Designing a nanobody against UPF0235 protein MBEBAB_0597

The target is the small UPF0235 protein MBEBAB_0597, with this sequence: MTRLTVRLTPRGGADCIDGWETDAGGRPVLKVRVRAAPTDGQANAGLLVLIARTLKIPKSDVALARGASARVKTLEITGLSEAEIRARLDLDG

The binder is a nanobody that starts as: QLQLVESGGGLVQAGGSMRLSCAASRNTIGDIVGWHRQAPGKQRELVAKIAEKYTYYADSVKGRFTISRDNTKNTVYLQMNSLKVEDTAVYYCAAADSSTHKTYWGQGTQVTVSS

Backbone model:
């Protein structure tokens, strides 16, 4: 089980991953936009679907662990290591 | 602090083969290294990438292109077989630093496939 920190922008015009940024503590944060409305349930659902599709894993293996009502969220990924997640997410743009 | 230098591009006939090389200024064992391409008037697209235990190929090149790595030379290769005119593009080497996720880009090498 691997954690992934995401900054989510709802109503962003597209469902896409915009790359990485660094938070104040030097930790990587994945920037993500979804078309879904800004209500937490709709945007969160869109996020989980997009991540699962991008990683090519079942949607049930992507869970929201923290930050349901915040822009910065923590996801839990089942079945992939941190290195495997990086390999699938990096250089996609 | 990572420099990438591509080589091996040029003119080739359709059906032919070509190998691109990407020399890195440091060891990239833990990084993700790959190739993107940009044809005139089109968006840049990911072609292939390699990590320690993972390779990826775009559907348009699967079965024709092979990415490989020689860690003793800090070099990544893209072997391109059965080339098509639509493979004509500038090919860019790219690497994502494993700790920062920062992406570094080479200057690109032109591949031209003539019919």
């Amino acid at each position: 089980m691997t954690r992934l920190t995401v900054r989510l922008t709802p109503r962003g015009g597209a469902d896409c991953i915009d790359g990485w940024e660094t938070d104040a503590g030097g930790r990587p944060v994945l920037k993500v936009r979804v078309r879904a409305a800004p209500t937490d349930g709709q945007a969160n659902a869109g996020l989980l679907v997009l991540i699962a599709r991008t990683l090519k894993i079942p949607k049930s293996d992507v869970a929201l662990a923290r930050g349901a009502s915040a822009r910065v969220k923590t996801l839990e990924i089942t079945g992939l290591s941190e290195a495997e997640i990086r390999a699938r997410l990096d250089l996609d743009g | 602090q990572l420099q990438l230098v591509e080589s091996g591009g040029g003119l080739v006939q359709a059906g032919g083969s070509m190998r691109l090389s990407c020399a890195a200024s440091r060891n990239t064992i833990g990084d993700i290294v790959g190739w993107h391409r940009q044809a005139p008037g089109k968006q840049r697209e990911l072609v292939a990438k390699i990590a320690e235990k993972y390779t990826y190929y775009a559907d348009s090149v699967k079965g024709r292109f092979t990415i490989s790595r020689d860690n003793t030379k800090n070099t990544v290769y893209l072997q391109m077989n059965s080339l098509k005119v639509e493979d004509t593009a500038v090919y860019y080497c790219a690497a994502a630093d494993s700790s920062t996720h920062k992406t570094y880009w080479g200057q690109g090498t032109q591949v031209t496939v003539s019919s």

The site on the target comprises a helix bearing E82, R86, A87 and R88, the tail that follows it with D90, L91 and D92, and the strand residues W20 and P28. Every structure and binding effect described here comes from computation, not measurement.

Numbering runs sequentially along each chain, without an antibody scheme. Substitutions are always in the binder, and each variant is made from, and compared with, the best so far, called the working design.

Would the binder be predicted to bind better or worse after G30K/I32V/G34N? In CDR1, I32 rests against target R86, A87 and L91, G34 grazes L91, and G30 makes no lasting contact.

Result: Far worse, by prediction. No reliable binding arrangement emerges, and the three effects cannot be separated.

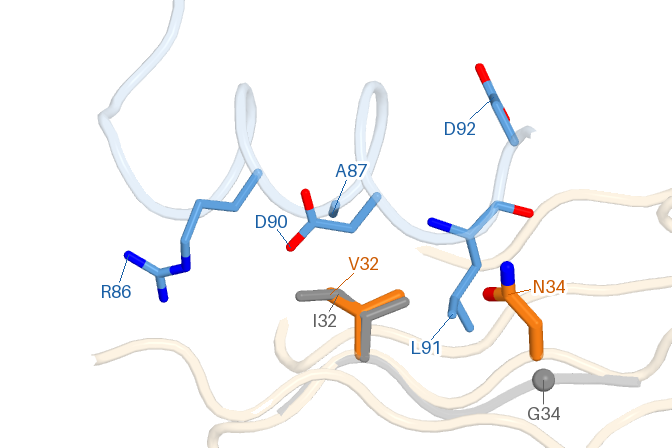
I32V and G34N, with old side chains in gray and new in orange, near target R86, A87 and L91 in blue. In every panel, a dashed line is a polar contact in that particular model; the text follows the consensus of the predictions, so the two can differ.

What does H101Y do to computed affinity? H101, in CDR3, lies against target W20, P28 and R86 and hydrogen-bonds to D90.

Result: It raises predicted affinity, and H101Y joins the working design. Tyrosine keeps the packing but hydrogen-bonds to target E82 and R86 instead. Binder L46 also meets target L91, and binder D97 gains a backbone hydrogen bond to R86. The longer side chain probably suits this patch by covering its nonpolar surface while reaching the charged neighbours.

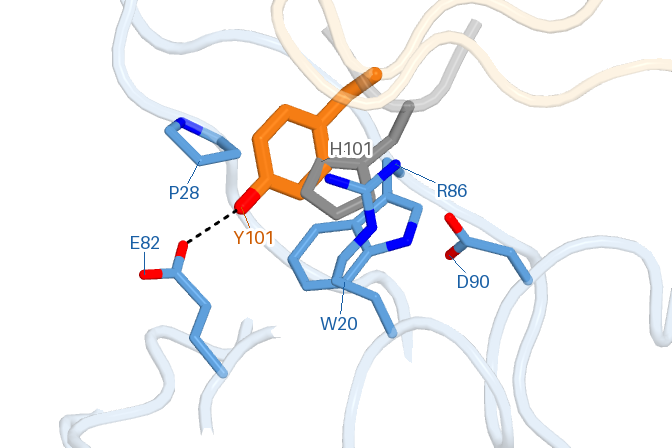
H101Y among target W20, P28, E82, R86 and D90.

Is it true that K49L would leave modelled binding unaffected? K49, in CDR2, hydrogen-bonds to the backbone of target A87, R88 and D90, touches L91 and forms a salt bridge with D92.

Result: No, predicted binding drops sharply, leaving no convincing complex. Backbone carbonyls exposed at the end of a helix welcome a positive hydrogen-bond donor, so lysine probably supplies a cap that leucine cannot.

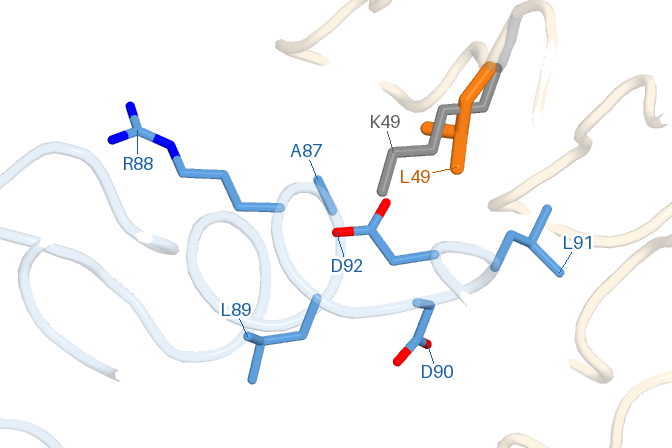
K49L beside target residues A87 to D92.

What is the expected outcome of A96N/Y101E/T103W? In CDR3, A96 contacts target D90 and L91, Y101 covers W20, P28 and R86, and T103 brushes L91.

Result: Much diminished binding is expected, with no dependable placement in the model. Glutamate may be a poor replacement for a ring so near target E82, though the other substitutions could contribute.

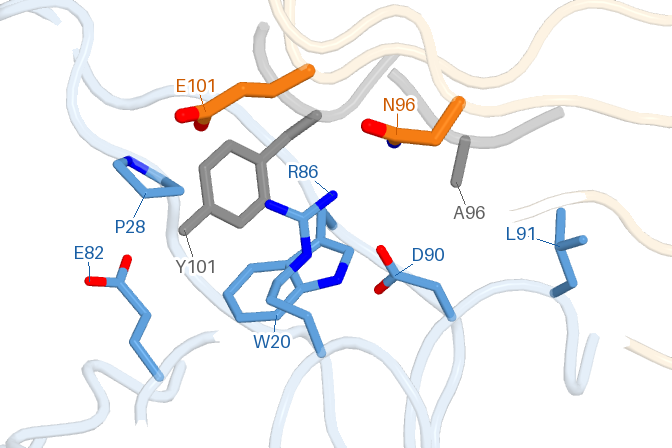
Y101E and A96N near target W20, E82, D90 and L91.

Is computed binding worse or better with K49D/A51I/D97W/Y101R? K49 caps the target helix, A51 grazes target A87, D97 has its backbone bond to R86, and Y101 covers the W20 patch.

Result: Much worse, the prediction says, and the binder finds no clear position. Among several possible causes, aspartate at 49 would face backbone oxygens with a negative charge.

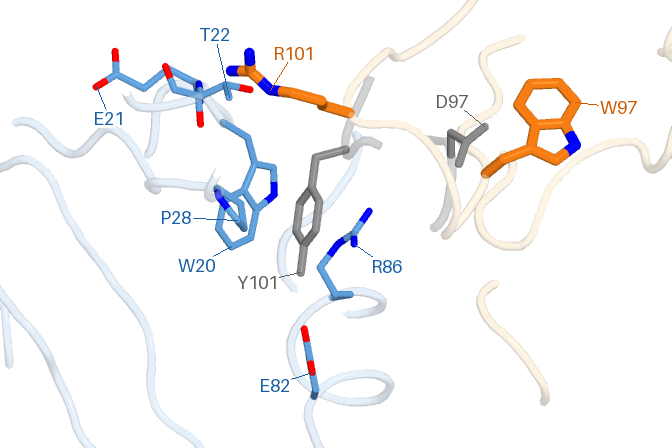
Y101R and D97W near target W20, P28, E82 and R86.

Which direction does predicted binding move with I32L/V33G/D97S/S98G? I32 touches target R86, A87, D90 and L91, V33 skims L91, and D97 and S98 make backbone hydrogen bonds to R86.

Result: Steeply downward in the model, without a trustworthy complex. The glycines may loosen CDR1 and CDR3, and leucine may fit poorly at 32.

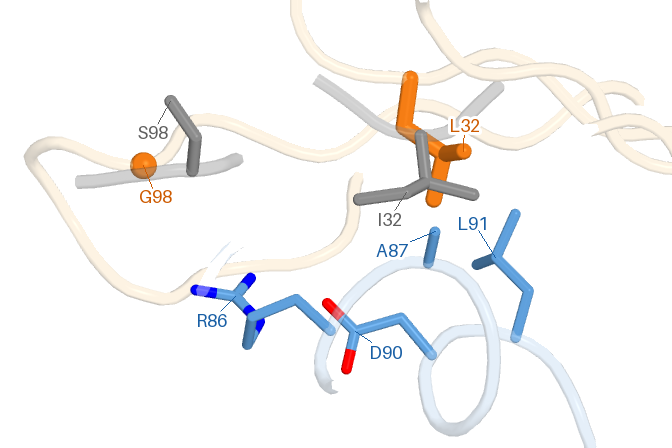
I32L and S98G near target R86, A87, D90 and L91.

Would the binder be expected to fare better or worse after Y54E/D97S/Y101H? Y54, in CDR2, leans on target A87 and R88, D97 bonds to R86, and Y101 bonds to E82 and R86.

Result: Far worse, as computed. E54 forms a salt bridge with target R88 but sits near the like-charged E84. H101 packs without tyrosine's hydrogen bonds, and S97 loses steady contact. Binder S98 and L46 also lose their contacts, although G30 gains a backbone bond to target R86. The losses apparently outweigh the gains.

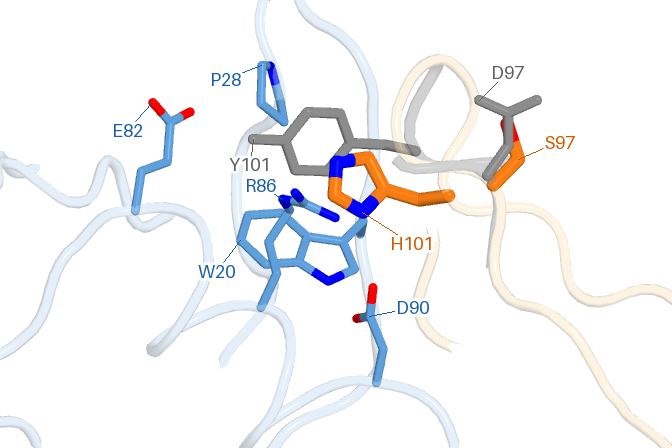
Y101H and D97S near target W20, P28, E82 and R86.

What does V33P/G34A/D97N/S98Y do to modelled affinity? V33 and G34 lightly touch target L91, while D97 and S98 hold R86 through backbone bonds.

Result: It greatly lowers predicted affinity, and the binding geometry becomes uncertain. Proline might distort the backbone, or the larger side chains might crowd the interface.

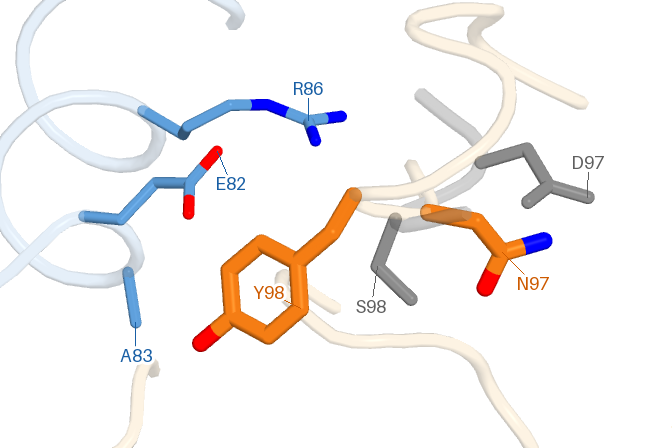
S98Y and D97N near target E82, A83 and R86.

Is it true that A51D/Y54F/D97T/Y101M would make no difference? A51 and Y54 lie by target A87, with Y54 also on R88, while D97 and Y101 both bond to R86.

Result: No, binding is predicted to fall heavily, with no settled arrangement. Losing the ring at 101 and placing a charge beside target A87 are both plausible causes.

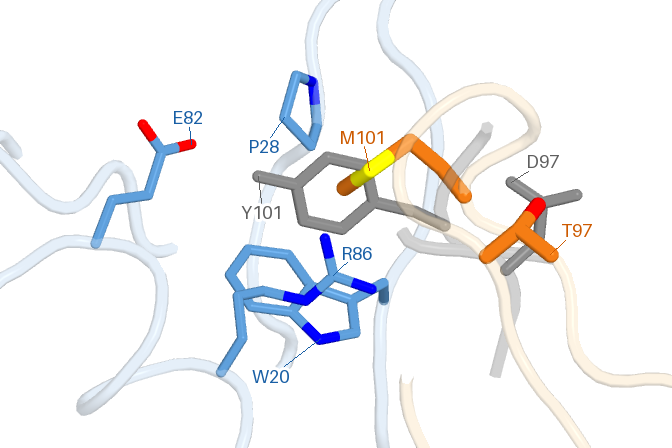
Y101M and D97T near target W20, P28, E82 and R86.

What is the expected outcome of I32V/A96V/Y101K? I32 and A96 both meet target D90 and L91, and Y101 sits against W20, P28 and R86.

Result: Much weaker predicted binding, with no credible complex. Lysine lacks a ring and brings positive charge toward target R86, which may be unfavorable, but its effect is not isolated.

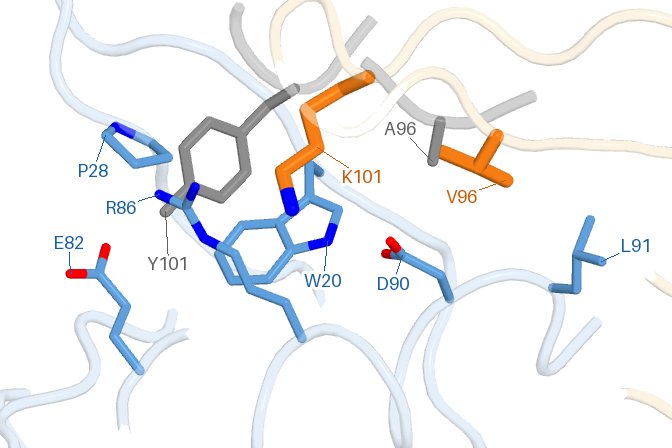
Y101K and A96V near target W20, R86, D90 and L91.

Is predicted binding worse or better with I32D/K49N/Y54V/S98E? I32 touches target L91 and the helix, K49 caps that helix, Y54 covers target A87 and R88, and S98 bonds to R86.

Result: Far worse in the model, which cannot place the binder reliably. Removing lysine and adding acids probably suits the acidic target tail badly.

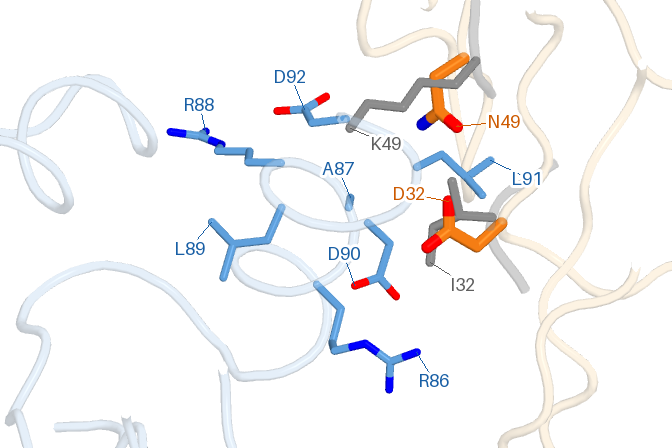
K49N and I32D beside target residues R86 to D92.

Which direction does computed binding move with I32Q/S98A/Y101N? All three original residues contact target R86, with I32 also on L91 and Y101 on W20 and P28.

Result: Sharply downward, by prediction, and no clear interface forms. Polar amides are probably poor substitutes for the packing surfaces at 32 and 101.

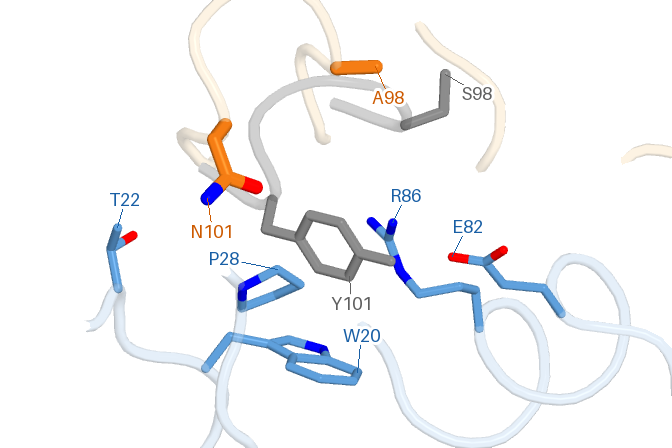
Y101N and S98A near target W20, P28, E82 and R86.

Would the binder be predicted to bind better or worse after I29G/I32V/A96V? I29 has no stable target contact, I32 spans target R86, A87, D90 and L91, and A96 meets the last two.

Result: Better, by prediction, and all three enter the working design. Both valines sit against target D90 and L91, while G29 makes no steady contact. Binder A51 settles onto target A87, although framework H36 loses its hydrogen bond to L91 and L46 its packing there.

Compact branched side chains may fit the tail well, but G29 could also help. The same valines fare badly with Y101K and without I29G, a reminder that a group's outcome does not judge each member.

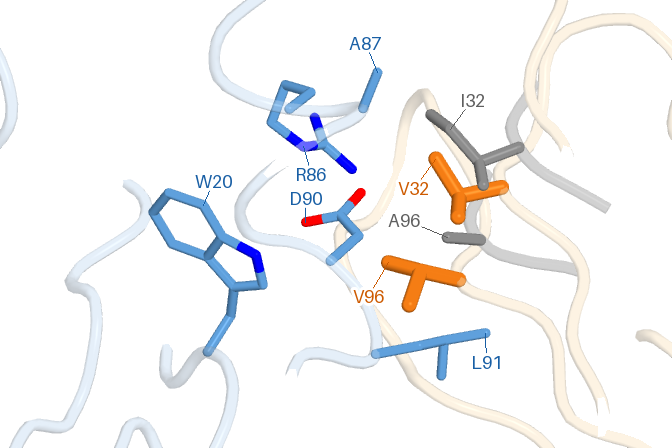
I32V and A96V near target R86, A87, D90 and L91.

What does K49Y/Y54R/S98Y do to computed affinity? K49 bonds to the backbone of target A87, R88 and D90, Y54 rests on A87 and R88, and S98 bonds to R86.

Result: It lowers predicted affinity a great deal, and the binder sits differently. Y49 hydrogen-bonds to target E84 and R88. R54 pairs with target E84 and bonds to the G79 backbone, but lies near positive R88. Y98 has no steady partner. These new contacts seem unable to replace the helix cap and the original packing.

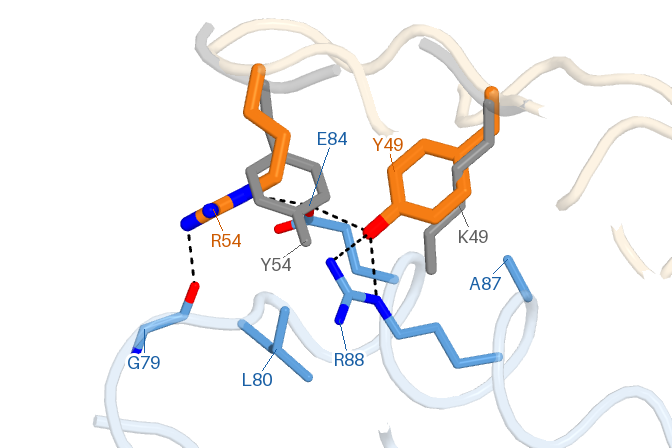
K49Y and Y54R near target G79, E84, A87 and R88.

Is it true that V32L would leave predicted binding unaffected? V32 nestles against target D90 and L91.

Result: No, computed binding drops steeply, with no well-defined complex. Since isoleucine and valine are both accommodated, shape probably matters more than size: they branch next to the backbone, whereas leucine branches farther out.

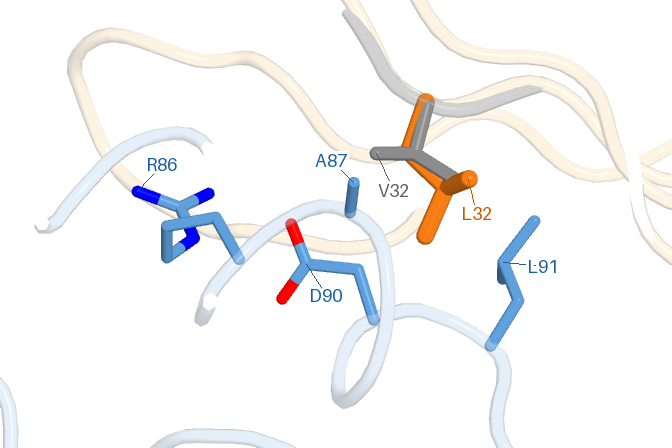
V32L near target R86, A87, D90 and L91.

What is the expected outcome of Y101F? Y101 covers target W20, P28 and R86 and hydrogen-bonds to E82 and R86.

Result: Diminished binding is predicted. Phenylalanine preserves the packing but loses the hydrogen bonds, suggesting that the hydroxyl contributes something beyond the ring.

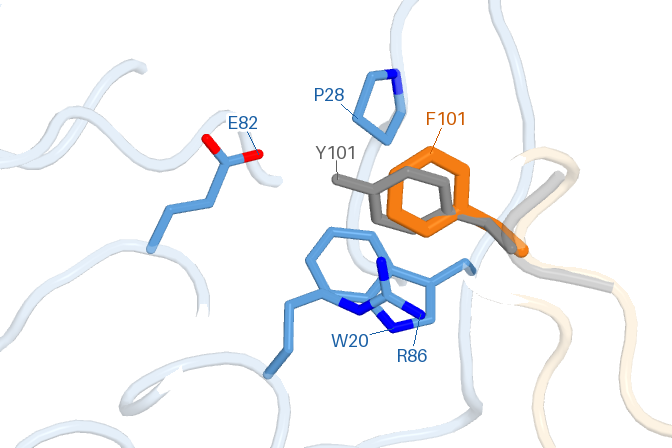
Y101F among target W20, P28, E82 and R86.

Is modelled binding worse or better with G34R/S98R/Y101N? G34 just reaches target L91, S98 bonds to R86, and Y101 occupies the W20 patch.

Result: Much worse, by computation, with the binder's position unresolved. The arginines may crowd target L91 or repel R86, and the ring at 101 is gone too.

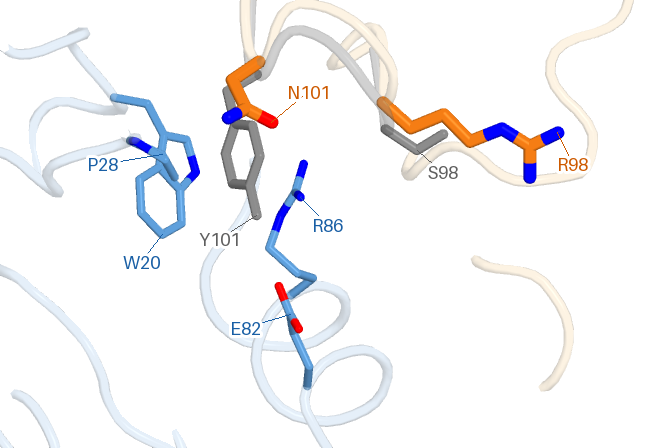
Y101N and S98R near target W20, P28, E82 and R86.

Which direction does computed binding move with T28I/K53S/T55I/D97E? T28 in CDR1 and K53 and T55 in CDR2 have no lasting target contact, and D97 now only grazes target R86.

Result: Upward in the prediction, so the working design takes all four. E97 still only brushes target R86 and the others gain no steady partners, so the contacts do not explain the improvement.

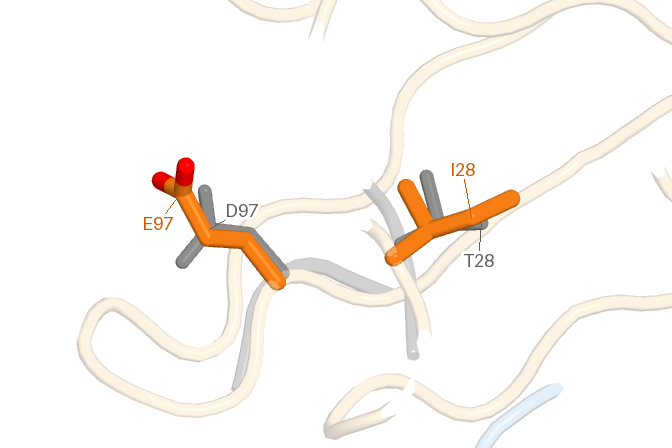
D97E and T28I, with no target residue close enough to draw.

What does Y101R do to modelled affinity? Y101 lies on target W20, P28 and R86, now hydrogen-bonding only to R86.

Result: It lowers predicted affinity greatly. Arginine keeps the packing partners and forms a salt bridge with target E82, but approaches positive R86, and binder S98 loses its backbone bond to that residue. Repulsion and the lost bond probably cost more than the salt bridge returns.

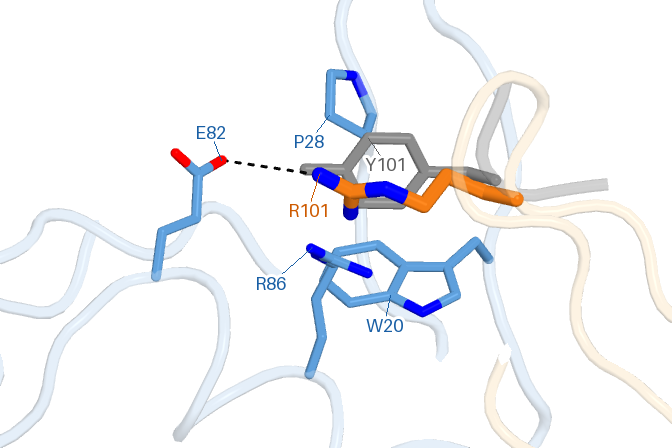
Y101R among target W20, P28, E82 and R86.

The best design carries T28I/I29G/I32V/K53S/T55I/A96V/D97E/H101Y. It has a confidently modelled interface and is predicted to bind far better than the start: QLQLVESGGGLVQAGGSMRLSCAASRNIGGDVVGWHRQAPGKQRELVAKIAESYIYYADSVKGRFTISRDNTKNTVYLQMNSLKVEDTAVYYCAAVESSTYKTYWGQGTQVTVSS

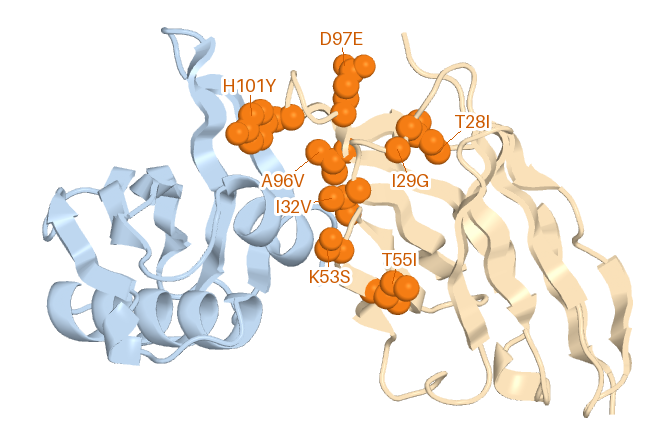
The whole final complex, with the target pale blue, the binder pale orange and side chains that differ from the start as orange spheres.

The predictions favor a binder that grips the end of the target helix and the surfaces on either side. Lysine at binder position 49 donates hydrogen bonds to the backbone of target A87, R88 and D90. Tyrosine at 101 supplies a ring for target W20 and P28 and a hydrogen bond to R86, outperforming histidine, phenylalanine and arginine in the predictions. Around target L91, the favored design has compact valines at 32 and 96, supported by binder H36 and A94. Binder A51 and Y54 cover target A87, and S98 keeps a backbone bond to R86.

The predictions argue most directly against leucine at 32 or 49 and arginine at 101. Less certainly, because the evidence comes from combined substitutions, they discourage acids facing the target tail, polar residues at 32, and bulky side chains at 34 or 98.